# Nanobody variants against UPF0237 protein NCTC13149_01812

The target was UPF0237 protein NCTC13149_01812 from Bacillota, or possibly one domain of it.

Target sequence: MKAVITIIGKDKPGIVHESTGLLVKYNINIIDITQTILEDFFTMIMIVDISNLGDKFENLINDYDILSKNLSVKIKVMHEDIFNAMHKI

Starting nanobody, numbered sequentially rather than by an antibody scheme: QVQLQESGGGLVQPGGSLRLSCAASGSTSNILLIGWYRQVPGKERELVATITRGGFTNFADSARGRFTISRGNAKNTVYLQMNNLKPEDTAVYYCWSILRYDPGGDTWGQGTQVTVSS

The two are predicted to dock like this:
């Protein structure tokens, strides 16, 4: 069971550190990560293993909503079923 | 484990200022995000201000421009400076944090009362 976490916004030091730190709260392993900077825009996609998350998926979303405001970036957390549906379109 | 202890609450006149302190103890290196919520009796707790380990801050609209949040260095202390206080700011203020390795929930202090009235 996986989730896709996307982060987009103005680049600044510490985005990777802060955003990946939340995964440690939930003991979530990163399966794959792609990060790039296009001009001043930071973009990152993480695929994470949520198999042990249980009923905490909404808590994960809420924590990232708070963090996204602190960092002034857009963070979207998607369950793999939603992401897979988007790719088939 | 992390323990949070608030101080600095009290009675203040409208337009006045207060500085709240949150002293964190225990495994404080595990703090990912720390800040302040407040609660008026009969209502849900609402976010006031937060600060990340890296120093990135955020404020609720009701606090923006009047409140500031900062960290003390060696004391593991977070301060909420509240200026131009209004009667609507009357509430119990809670220090709040989320921690590494604690998926089960948030960490809360005991709360400190702030009362803004003549």
């Amino acid at each position: 069971m996986k989730a896709v976490i996307t982060i987009i916004g103005k680049d600044k030091p510490g985005i990777v550190h802060e955003s990946t730190g939340l995964l440690v709260k939930y003991n979530i392993n990163i399966i794959d990560i792609t990060q790039t900077i296009l001009e001043d825009f930071f973009t990152m996609i993480m695929i994470v293993d949520i198999s042990n998350l249980g009923d905490k998926f909404e808590n994960l979303i809420n924590d990232y909503d708070i963090l996204s405001k602190n960092l002034s970036v857009k963070i979207k957390v998607m369950h793999e079923d939603i992401f897979n549906a988007m790719h088939k379109i | 484990q992390v323990q949070l202890q608030e101080s600095g609450g009290g009675l203040v006149q409208p337009g006045g200022s207060l500085r709240l302190s949150c002293a964190a103890s225990g495994s404080t290196s595990n703090i990912l995000l720390i800040g302040w919520y407040r609660q008026v009796p009969g209502k849900e707790r609402e976010l006031v201000a937060t600060i990340t380990r890296g120093g990135f801050t955020n404020f609720a609209d009701s606090a923006r421009g009047r409140f500031t949040i900062s960290r003390g260095n060696a004391k593991n202390t977070v301060y909420l400076q509240m200026n131009n206080l209004k009667p609507e700011d009357t509430a119990v203020y809670y220090c709040w944090s989320i921690l590494r390795y604690d998926p089960g929930g948030d960490t809360w202090g005991q709360g400190t009362q702030v009362t803004v009235s003549s």

All structures and binding outcomes described here were predicted by computation, and none was measured in an assay.

## L32Y, I51M and Y101L

The first variant made three replacements in the starting design, which served as the reference (the best design so far). In CDR1, Leu32 had rested against target Gly21 and Leu22, while Ile51 in CDR2 only grazed target Asn70. Tyr101 in CDR3 lay against target Val24, and their backbones shared a hydrogen bond.

Relative to the reference, predicted binding deteriorated sharply, and the variant was dropped. No reliable pose emerged. A bulkier ring at position 32 or the loss of one at 101 could have spoiled the fit, but the effects could not be separated.

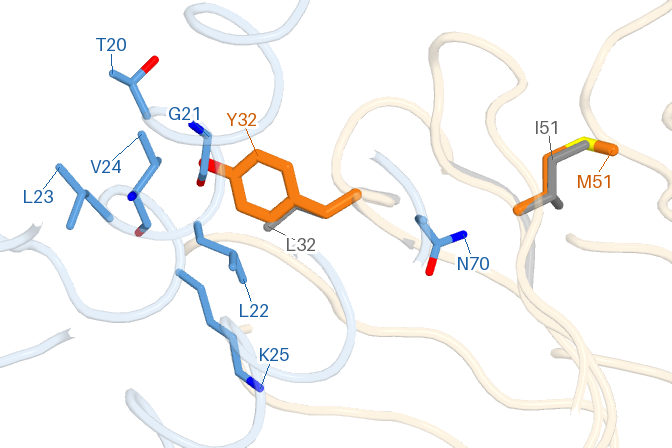
L32Y and I51M overlaid on the earlier pose near target Gly21, Leu22 and Asn70, with old side chains gray, new ones orange and target residues blue. Each close-up shows one of several predicted models, with close polar atoms joined by dashes; the text goes by what most predictions agree on, which may be fewer bonds.

## I98P, L99S and Y101H

All three replacements fell in CDR3. Ile98 had contacted target Lys25 and Asp63, Leu99 had brushed Lys25, and Tyr101 had sat on target Val24.

The binder's modelled grip was greatly loosened, so the reference stood. The variant could not be placed with confidence. Proline restricts the backbone and removes a hydrogen-bond donor, which may have distorted the loop, although either accompanying replacement could have contributed.

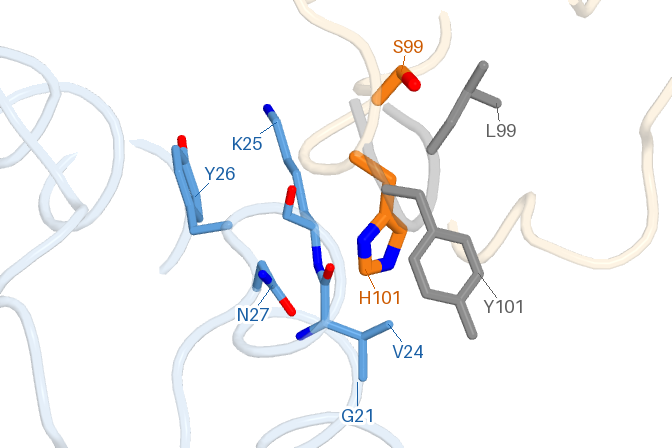
Y101H and L99S overlaid on the earlier pose near target Val24, Lys25 and Tyr26.

## L32I

This replacement exchanged the binder's Leu32, which lay against target Gly21 and Leu22, for its isomer.

Predicted affinity was higher than that of the reference, and L32I was carried forward. Ile32 kept the contact with Leu22 and traded Gly21 for target Lys25. Isoleucine is similarly hydrophobic but branches closer to the backbone, a shape that probably suited this stretch of target helix better.

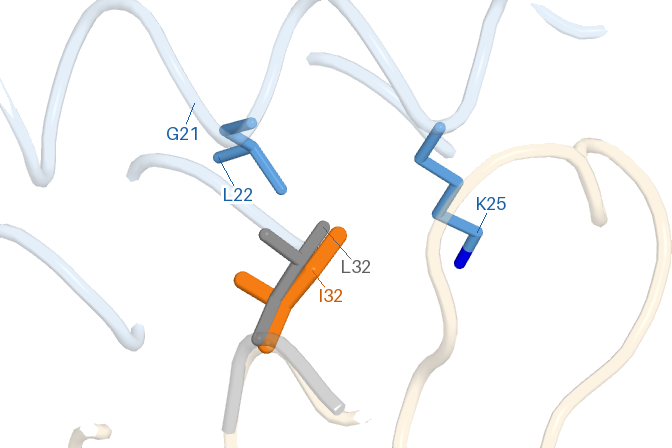
L32I beside target Gly21, Leu22 and Lys25.

## G54L and F56T

In CDR2, Gly54 had formed a backbone hydrogen bond to target Glu18. The binder's Phe56 had nestled among target Lys12, Glu18, Asn70 and Leu71, with its backbone hydrogen-bonded to Asn70.

With both replacements applied, binding was expected to be much reduced, and neither was kept. No trustworthy complex was obtained. Threonine could hardly cover the same surface as a phenyl ring, and leucine added bulk where there had been no side chain, so either was a plausible cause.

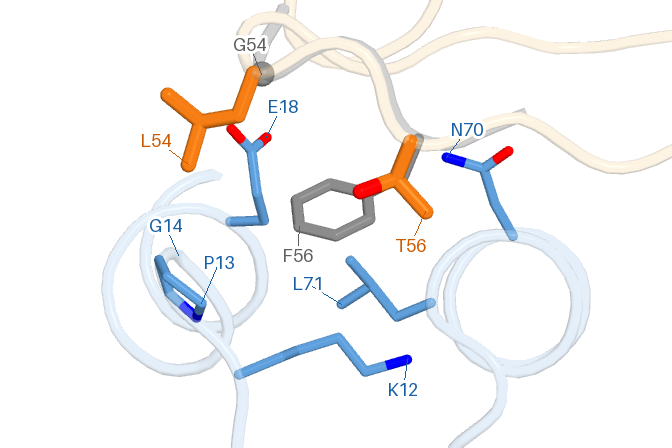
F56T and G54L near target Lys12, Glu18, Asn70 and Leu71.

## T50I

Thr50 in CDR2 had been hydrogen-bonded to target Asn70 through both backbone and side chain. Isoleucine retained its branching but had no hydroxyl group.

Modelled engagement of the target fell far below that of the reference, which remained in place. The binding position became uncertain. The likely explanation was that Asn70 needed a small polar partner here, and a larger hydrocarbon could not satisfy its amide.

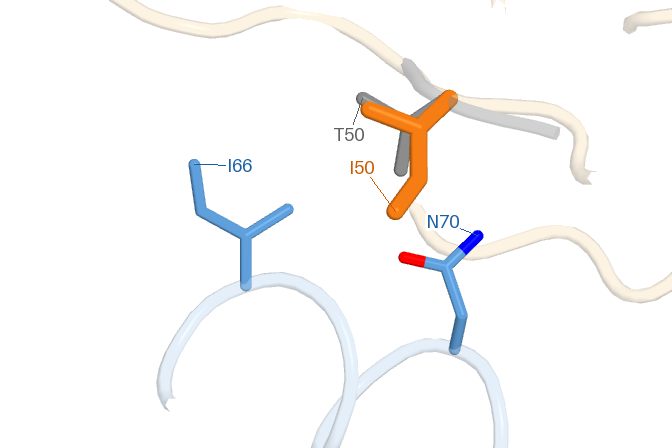
T50I overlaid on the earlier pose beside target Ile66 and Asn70.

## G54T and P103L

This variant replaced the binder's Gly54, whose backbone bonded to target Glu18, and Pro103 in CDR3, which leaned on target Tyr26.

It was predicted to perform far worse than the reference and was set aside. No dependable pose was found. Glycine permits unusual backbone angles and proline fixes them, so either replacement might have reshaped its loop.

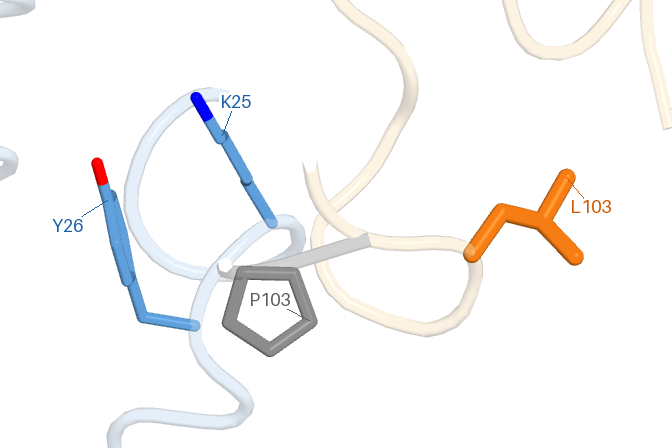
P103L overlaid on the earlier pose beside target Lys25 and Tyr26.

## I51R

The binder's Ile51, in only marginal contact with target Asn70, became a long, positively charged arginine.

Predicted binding persisted essentially unchanged, and the reference was retained. Arg51 was just as peripheral to Asn70, while elsewhere the binder's Leu33 lost its contact with target Ile66. Tolerance of such a different residue suggested that this side chain did little at the interface.

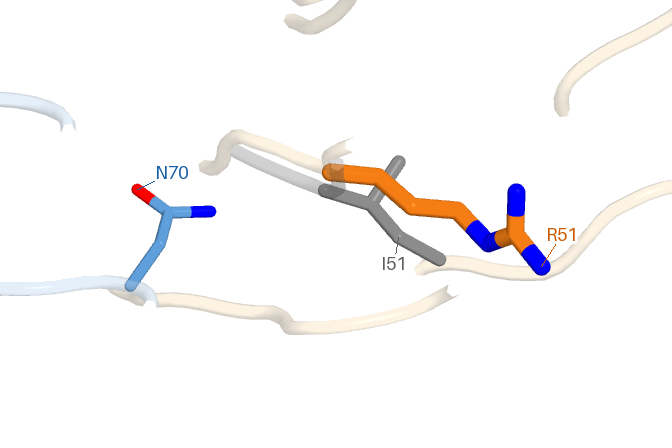
I51R near target Asn70.

## I98V

Ile98 in CDR3 had pressed against target Lys25 and Asp63. Valine shortened it by a single carbon.

The computed grip was loosened severely, and Ile98 stayed. The model no longer settled on a credible pose. Even charged residues offer carbon atoms to pack against, and isoleucine's extra reach may have been needed to meet them or to brace the loop.

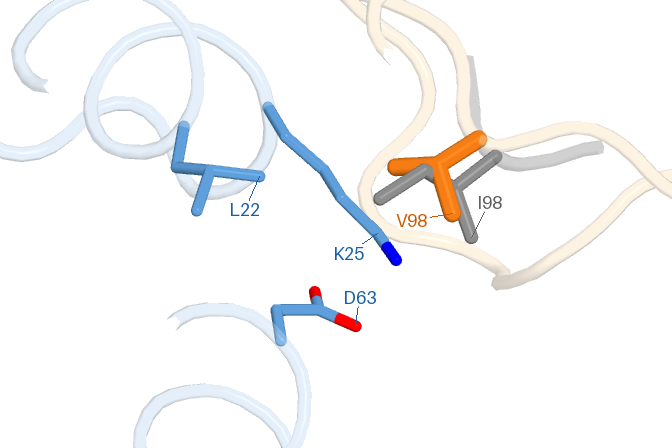
I98V near target Leu22, Lys25 and Asp63.

## T50R, R53V and P103E

In the binder, Thr50 had been hydrogen-bonded to target Asn70, Arg53 had skimmed target Glu18, and Pro103 had rested on target Tyr26.

Predicted affinity was far lower than the reference's, and all three replacements were discarded. There was no convincing complex to inspect. The result fitted the need for a small residue at position 50 suggested by T50I, but the other two replacements left the cause open.

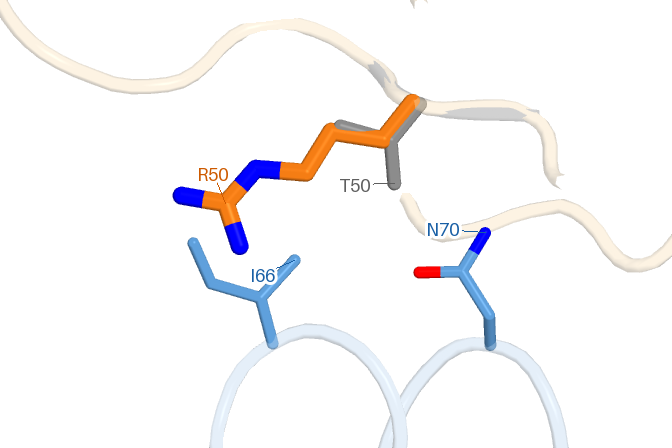
T50R overlaid on the earlier pose beside target Ile66 and Asn70.

## D102N

Asp102 in CDR3 had shared a backbone-to-backbone hydrogen bond with target Lys25. Asparagine preserved its size and removed its charge.

With D102N applied, modelled binding was greatly reduced, leaving the reference unchanged. The pose could not be established. The old contact did not explain this, since asparagine has the same backbone. Negative charge may have helped near the lysine or stabilized the loop.

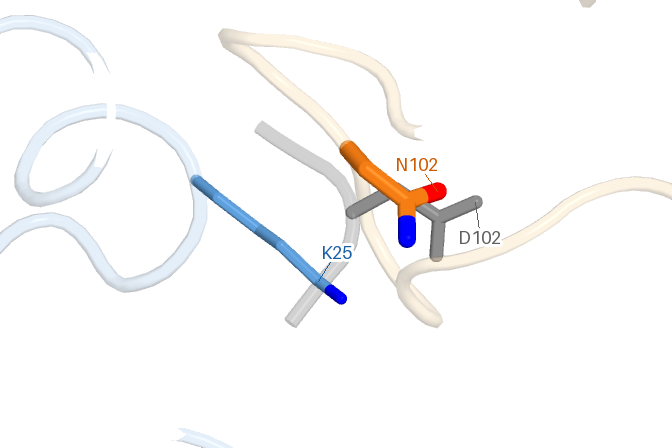
D102N overlaid on the earlier pose beside target Lys25.

## T50W, T57L and N58D

These replacements ran along CDR2. Thr50 had been hydrogen-bonded to target Asn70, Thr57 had lightly touched target Lys69 and Asn70, and Asn58 had lain more firmly against that same pair.

Predicted engagement dropped steeply, and the variant went no further. Its placement on the target was unresolved. Tryptophan plausibly crowded the space around Asn70, though the other replacements also altered this part of the interface.

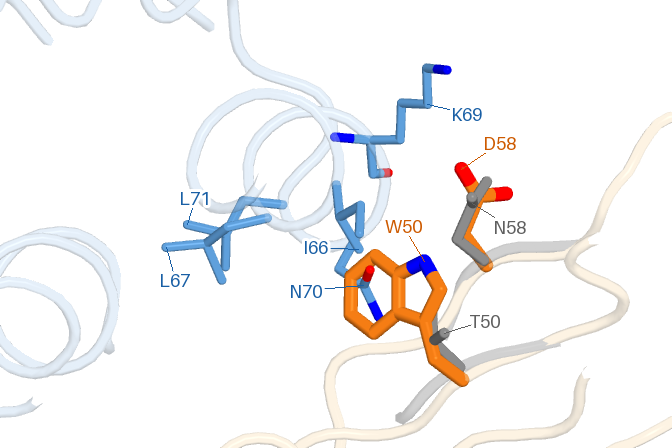
T50W and N58D overlaid on the earlier pose near target Ile66, Lys69, Asn70 and Leu71.

## F56I

The binder's Phe56 had spanned target Lys12, Glu18, Asn70 and Leu71. Isoleucine kept the position hydrophobic but removed the ring.

The variant performed far worse than the reference in the predictions, so Phe56 was retained. No well-defined pose remained. Hydrophobicity alone was apparently insufficient, and a broad, flat side chain was probably needed to bridge these residues. That reading also fitted the earlier variant containing F56T.

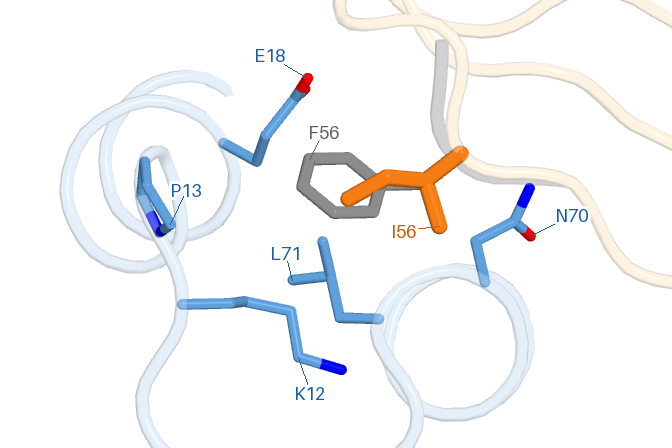
F56I overlaid on the earlier pose among target Lys12, Glu18, Asn70 and Leu71.

## I51R and L99N

Here I51R was paired with a replacement in CDR3. Both old residues were at the fringe of the interface, Ile51 by target Asn70 and Leu99 by target Lys25.

Predicted binding improved, and the variant, which also carried L32I, became the reference. Arg51 and Asn99 remained in only slight contact with the target, and the binder's Leu33 again lost touch with target Ile66. Because I51R alone had been neutral, the gain pointed to L99N, by itself or together with Arg51. The contacts did not explain it, although a polar residue may have suited an exposed loop position.

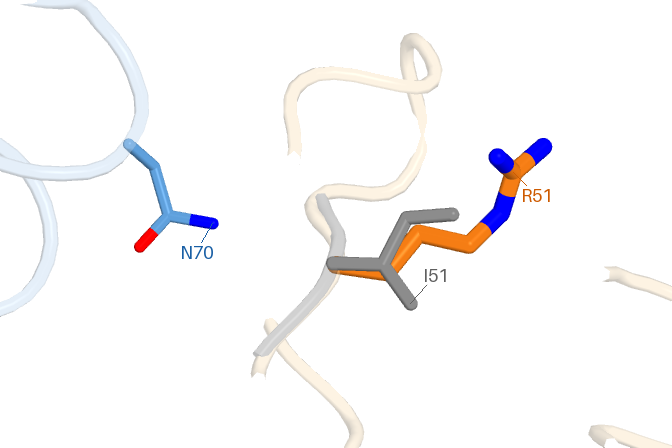
I51R near target Asn70.

## N58S and Y101W

The binder's Asn58, which had contacted target Lys69 and Asn70, was made smaller. Its Tyr101, which had lain on target Val24 and bonded to its backbone, was made larger.

The predicted grip was loosened drastically, and the reference held. The complex could not be modelled with confidence. Serine may have left a gap, or tryptophan may have been too wide to sit on Val24, and this variant could not distinguish the two.

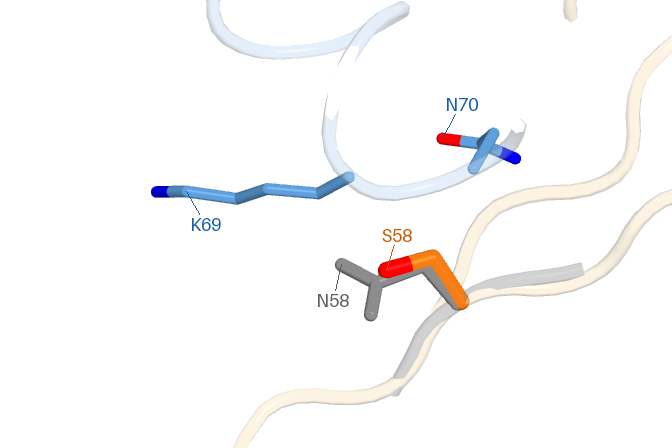
N58S overlaid on the earlier pose beside target Lys69 and Asn70.

## R53S, R100K and D102E

Arg53 in CDR2 had made only glancing contact with target Glu18. In CDR3, Arg100 had rested on target Val24, and Asp102 had bonded backbone to backbone with target Lys25.

Computed affinity was higher than the reference's, and all three replacements were carried forward. Ser53 grazed target His17 and Glu18, and Lys100 kept the contact with Val24, presumably through its hydrocarbon stem. Glu102 lost the hydrogen bond and only brushed Lys25. Unlike Asn102, it remained acidic, suggesting that charge mattered more here than that bond. The contacts gave no clear reason for the gain, and no single replacement could be credited.

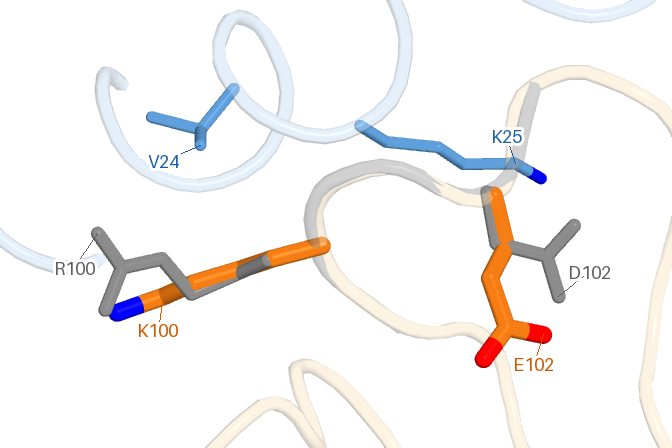
R100K and D102E beside target Val24 and Lys25.

## T28I

Thr28 in CDR1, which had no consistent contact with the target, became isoleucine.

With T28I applied, predicted binding was maintained at about the same level, and the replacement was not adopted. Ile28 made no lasting contact either, so its added hydrophobic surface probably had nothing to pack against.

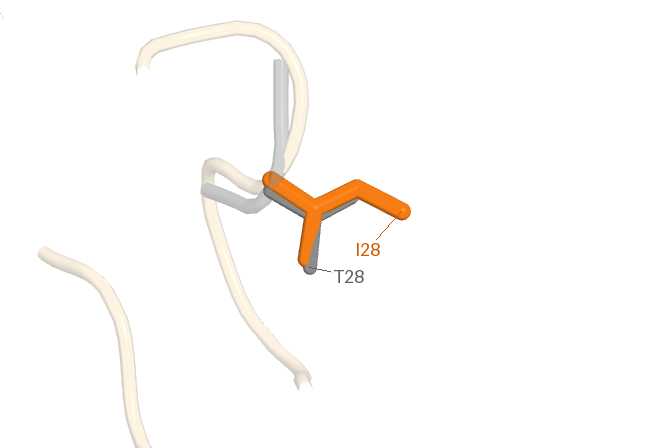
T28I, with no target residue close enough to be drawn.

## T52L, T57K and W96F

In CDR2, Thr52 had been hydrogen-bonded to target Glu18 and had fitted against both Glu18 and Asn70, while Thr57 had just reached Asn70. Trp96 in CDR3 had covered target Ile66.

Modelled engagement was greatly reduced relative to the reference, which was kept. No secure pose was obtained. Leucine could not replace the hydroxyl's bond, and phenylalanine offered Ile66 less surface, but neither these effects nor that of Lys57 was isolated.

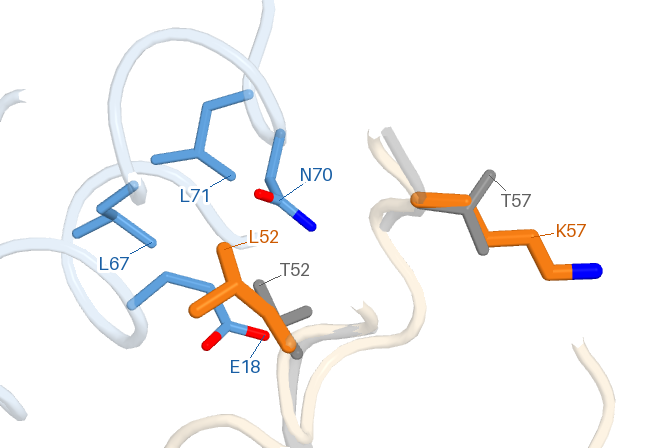
T52L and T57K overlaid on the earlier pose near target Glu18, Asn70 and Leu71.

## G54D, Y101G and P103S

The binder's Gly54 had bonded through its backbone to target Glu18, and its Tyr101 had sat on target Val24. In this reference, Pro103 contacted both Tyr26 and Lys56 of the target.

The variant was predicted to perform much worse than the reference and was dropped. Its position on the target was indeterminate. Removing two rings probably cost CDR3 both packing and rigidity, while Asp54 introduced a side chain near Glu18. Any of these could have mattered.

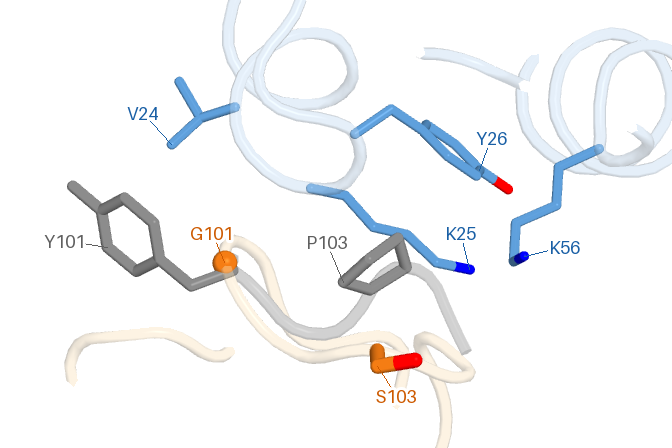
P103S and Y101G overlaid on the earlier pose near target Val24, Lys25, Tyr26 and Lys56.

## G54E

Glutamate replaced the binder's Gly54, the residue whose backbone had been hydrogen-bonded to target Glu18.

Predicted binding deteriorated sharply, and glycine stayed. Again no reliable pose emerged. Repulsion from Glu18 may have contributed, but variants with uncharged leucine or threonine here had also fared badly, albeit alongside other replacements. The simplest shared explanation was that the turn needed glycine's small size or backbone freedom.

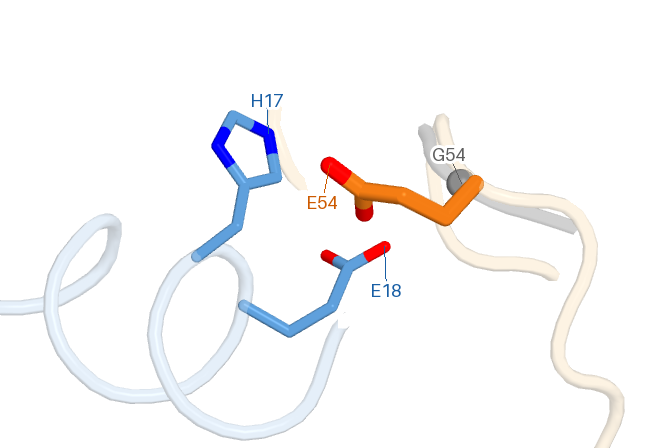
G54E overlaid on the earlier pose beside target His17 and Glu18.

## What the predictions favored against this target

The best design overall combined L32I, I51R, R53S, L99N, R100K and D102E. It was predicted to bind far better than the starting nanobody, with a confidently modelled interface.

Final sequence: QVQLQESGGGLVQPGGSLRLSCAASGSTSNIILIGWYRQVPGKERELVATRTSGGFTNFADSARGRFTISRGNAKNTVYLQMNNLKPEDTAVYYCWSINKYEPGGDTWGQGTQVTVSS

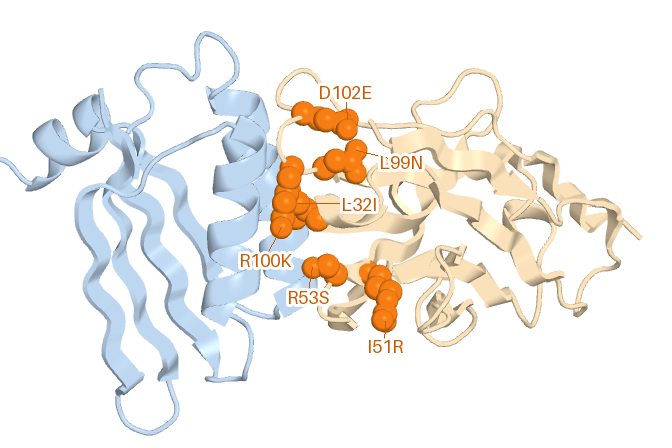
The whole final complex, with the target pale blue, the binder pale orange and side chains that differ from the start as orange spheres.

Around target Glu18 and Asn70, the predictions favored a closely fitted CDR2, with a small hydroxyl-bearing residue at position 50, glycine at 54 and an aromatic ring at 56. Single replacements supported each of these preferences. The binder's Thr52 and Asn58 added polar side chains to this patch, but were only replaced in combinations.

Along target Leu22 to Tyr26 and the neighboring Asp63 and Ile66, the predictions favored precisely shaped packing. Isoleucine was preferred to leucine at binder position 32, against Leu22, and to valine at 98, against Asp63. The binder's Lys100 and Tyr101 met Val24, its Pro103 met Tyr26 and target Lys56, and its Trp96 and framework Leu47 covered Ile66, although their individual importance was not established. Acidic residues appeared to suit the surroundings of target Lys25: binder Asp106 formed a salt bridge with it, despite lying near the like-charged Asp63, and the best design kept an acid at 102.

The predictions argued against a bulky or nonpolar residue at binder position 50, a side chain at 54, smaller residues at 56 or 98, and a neutral amide at 102. They left more freedom at the edge of the interface, where positions 28, 51, 53 and 99 all accepted different chemistry.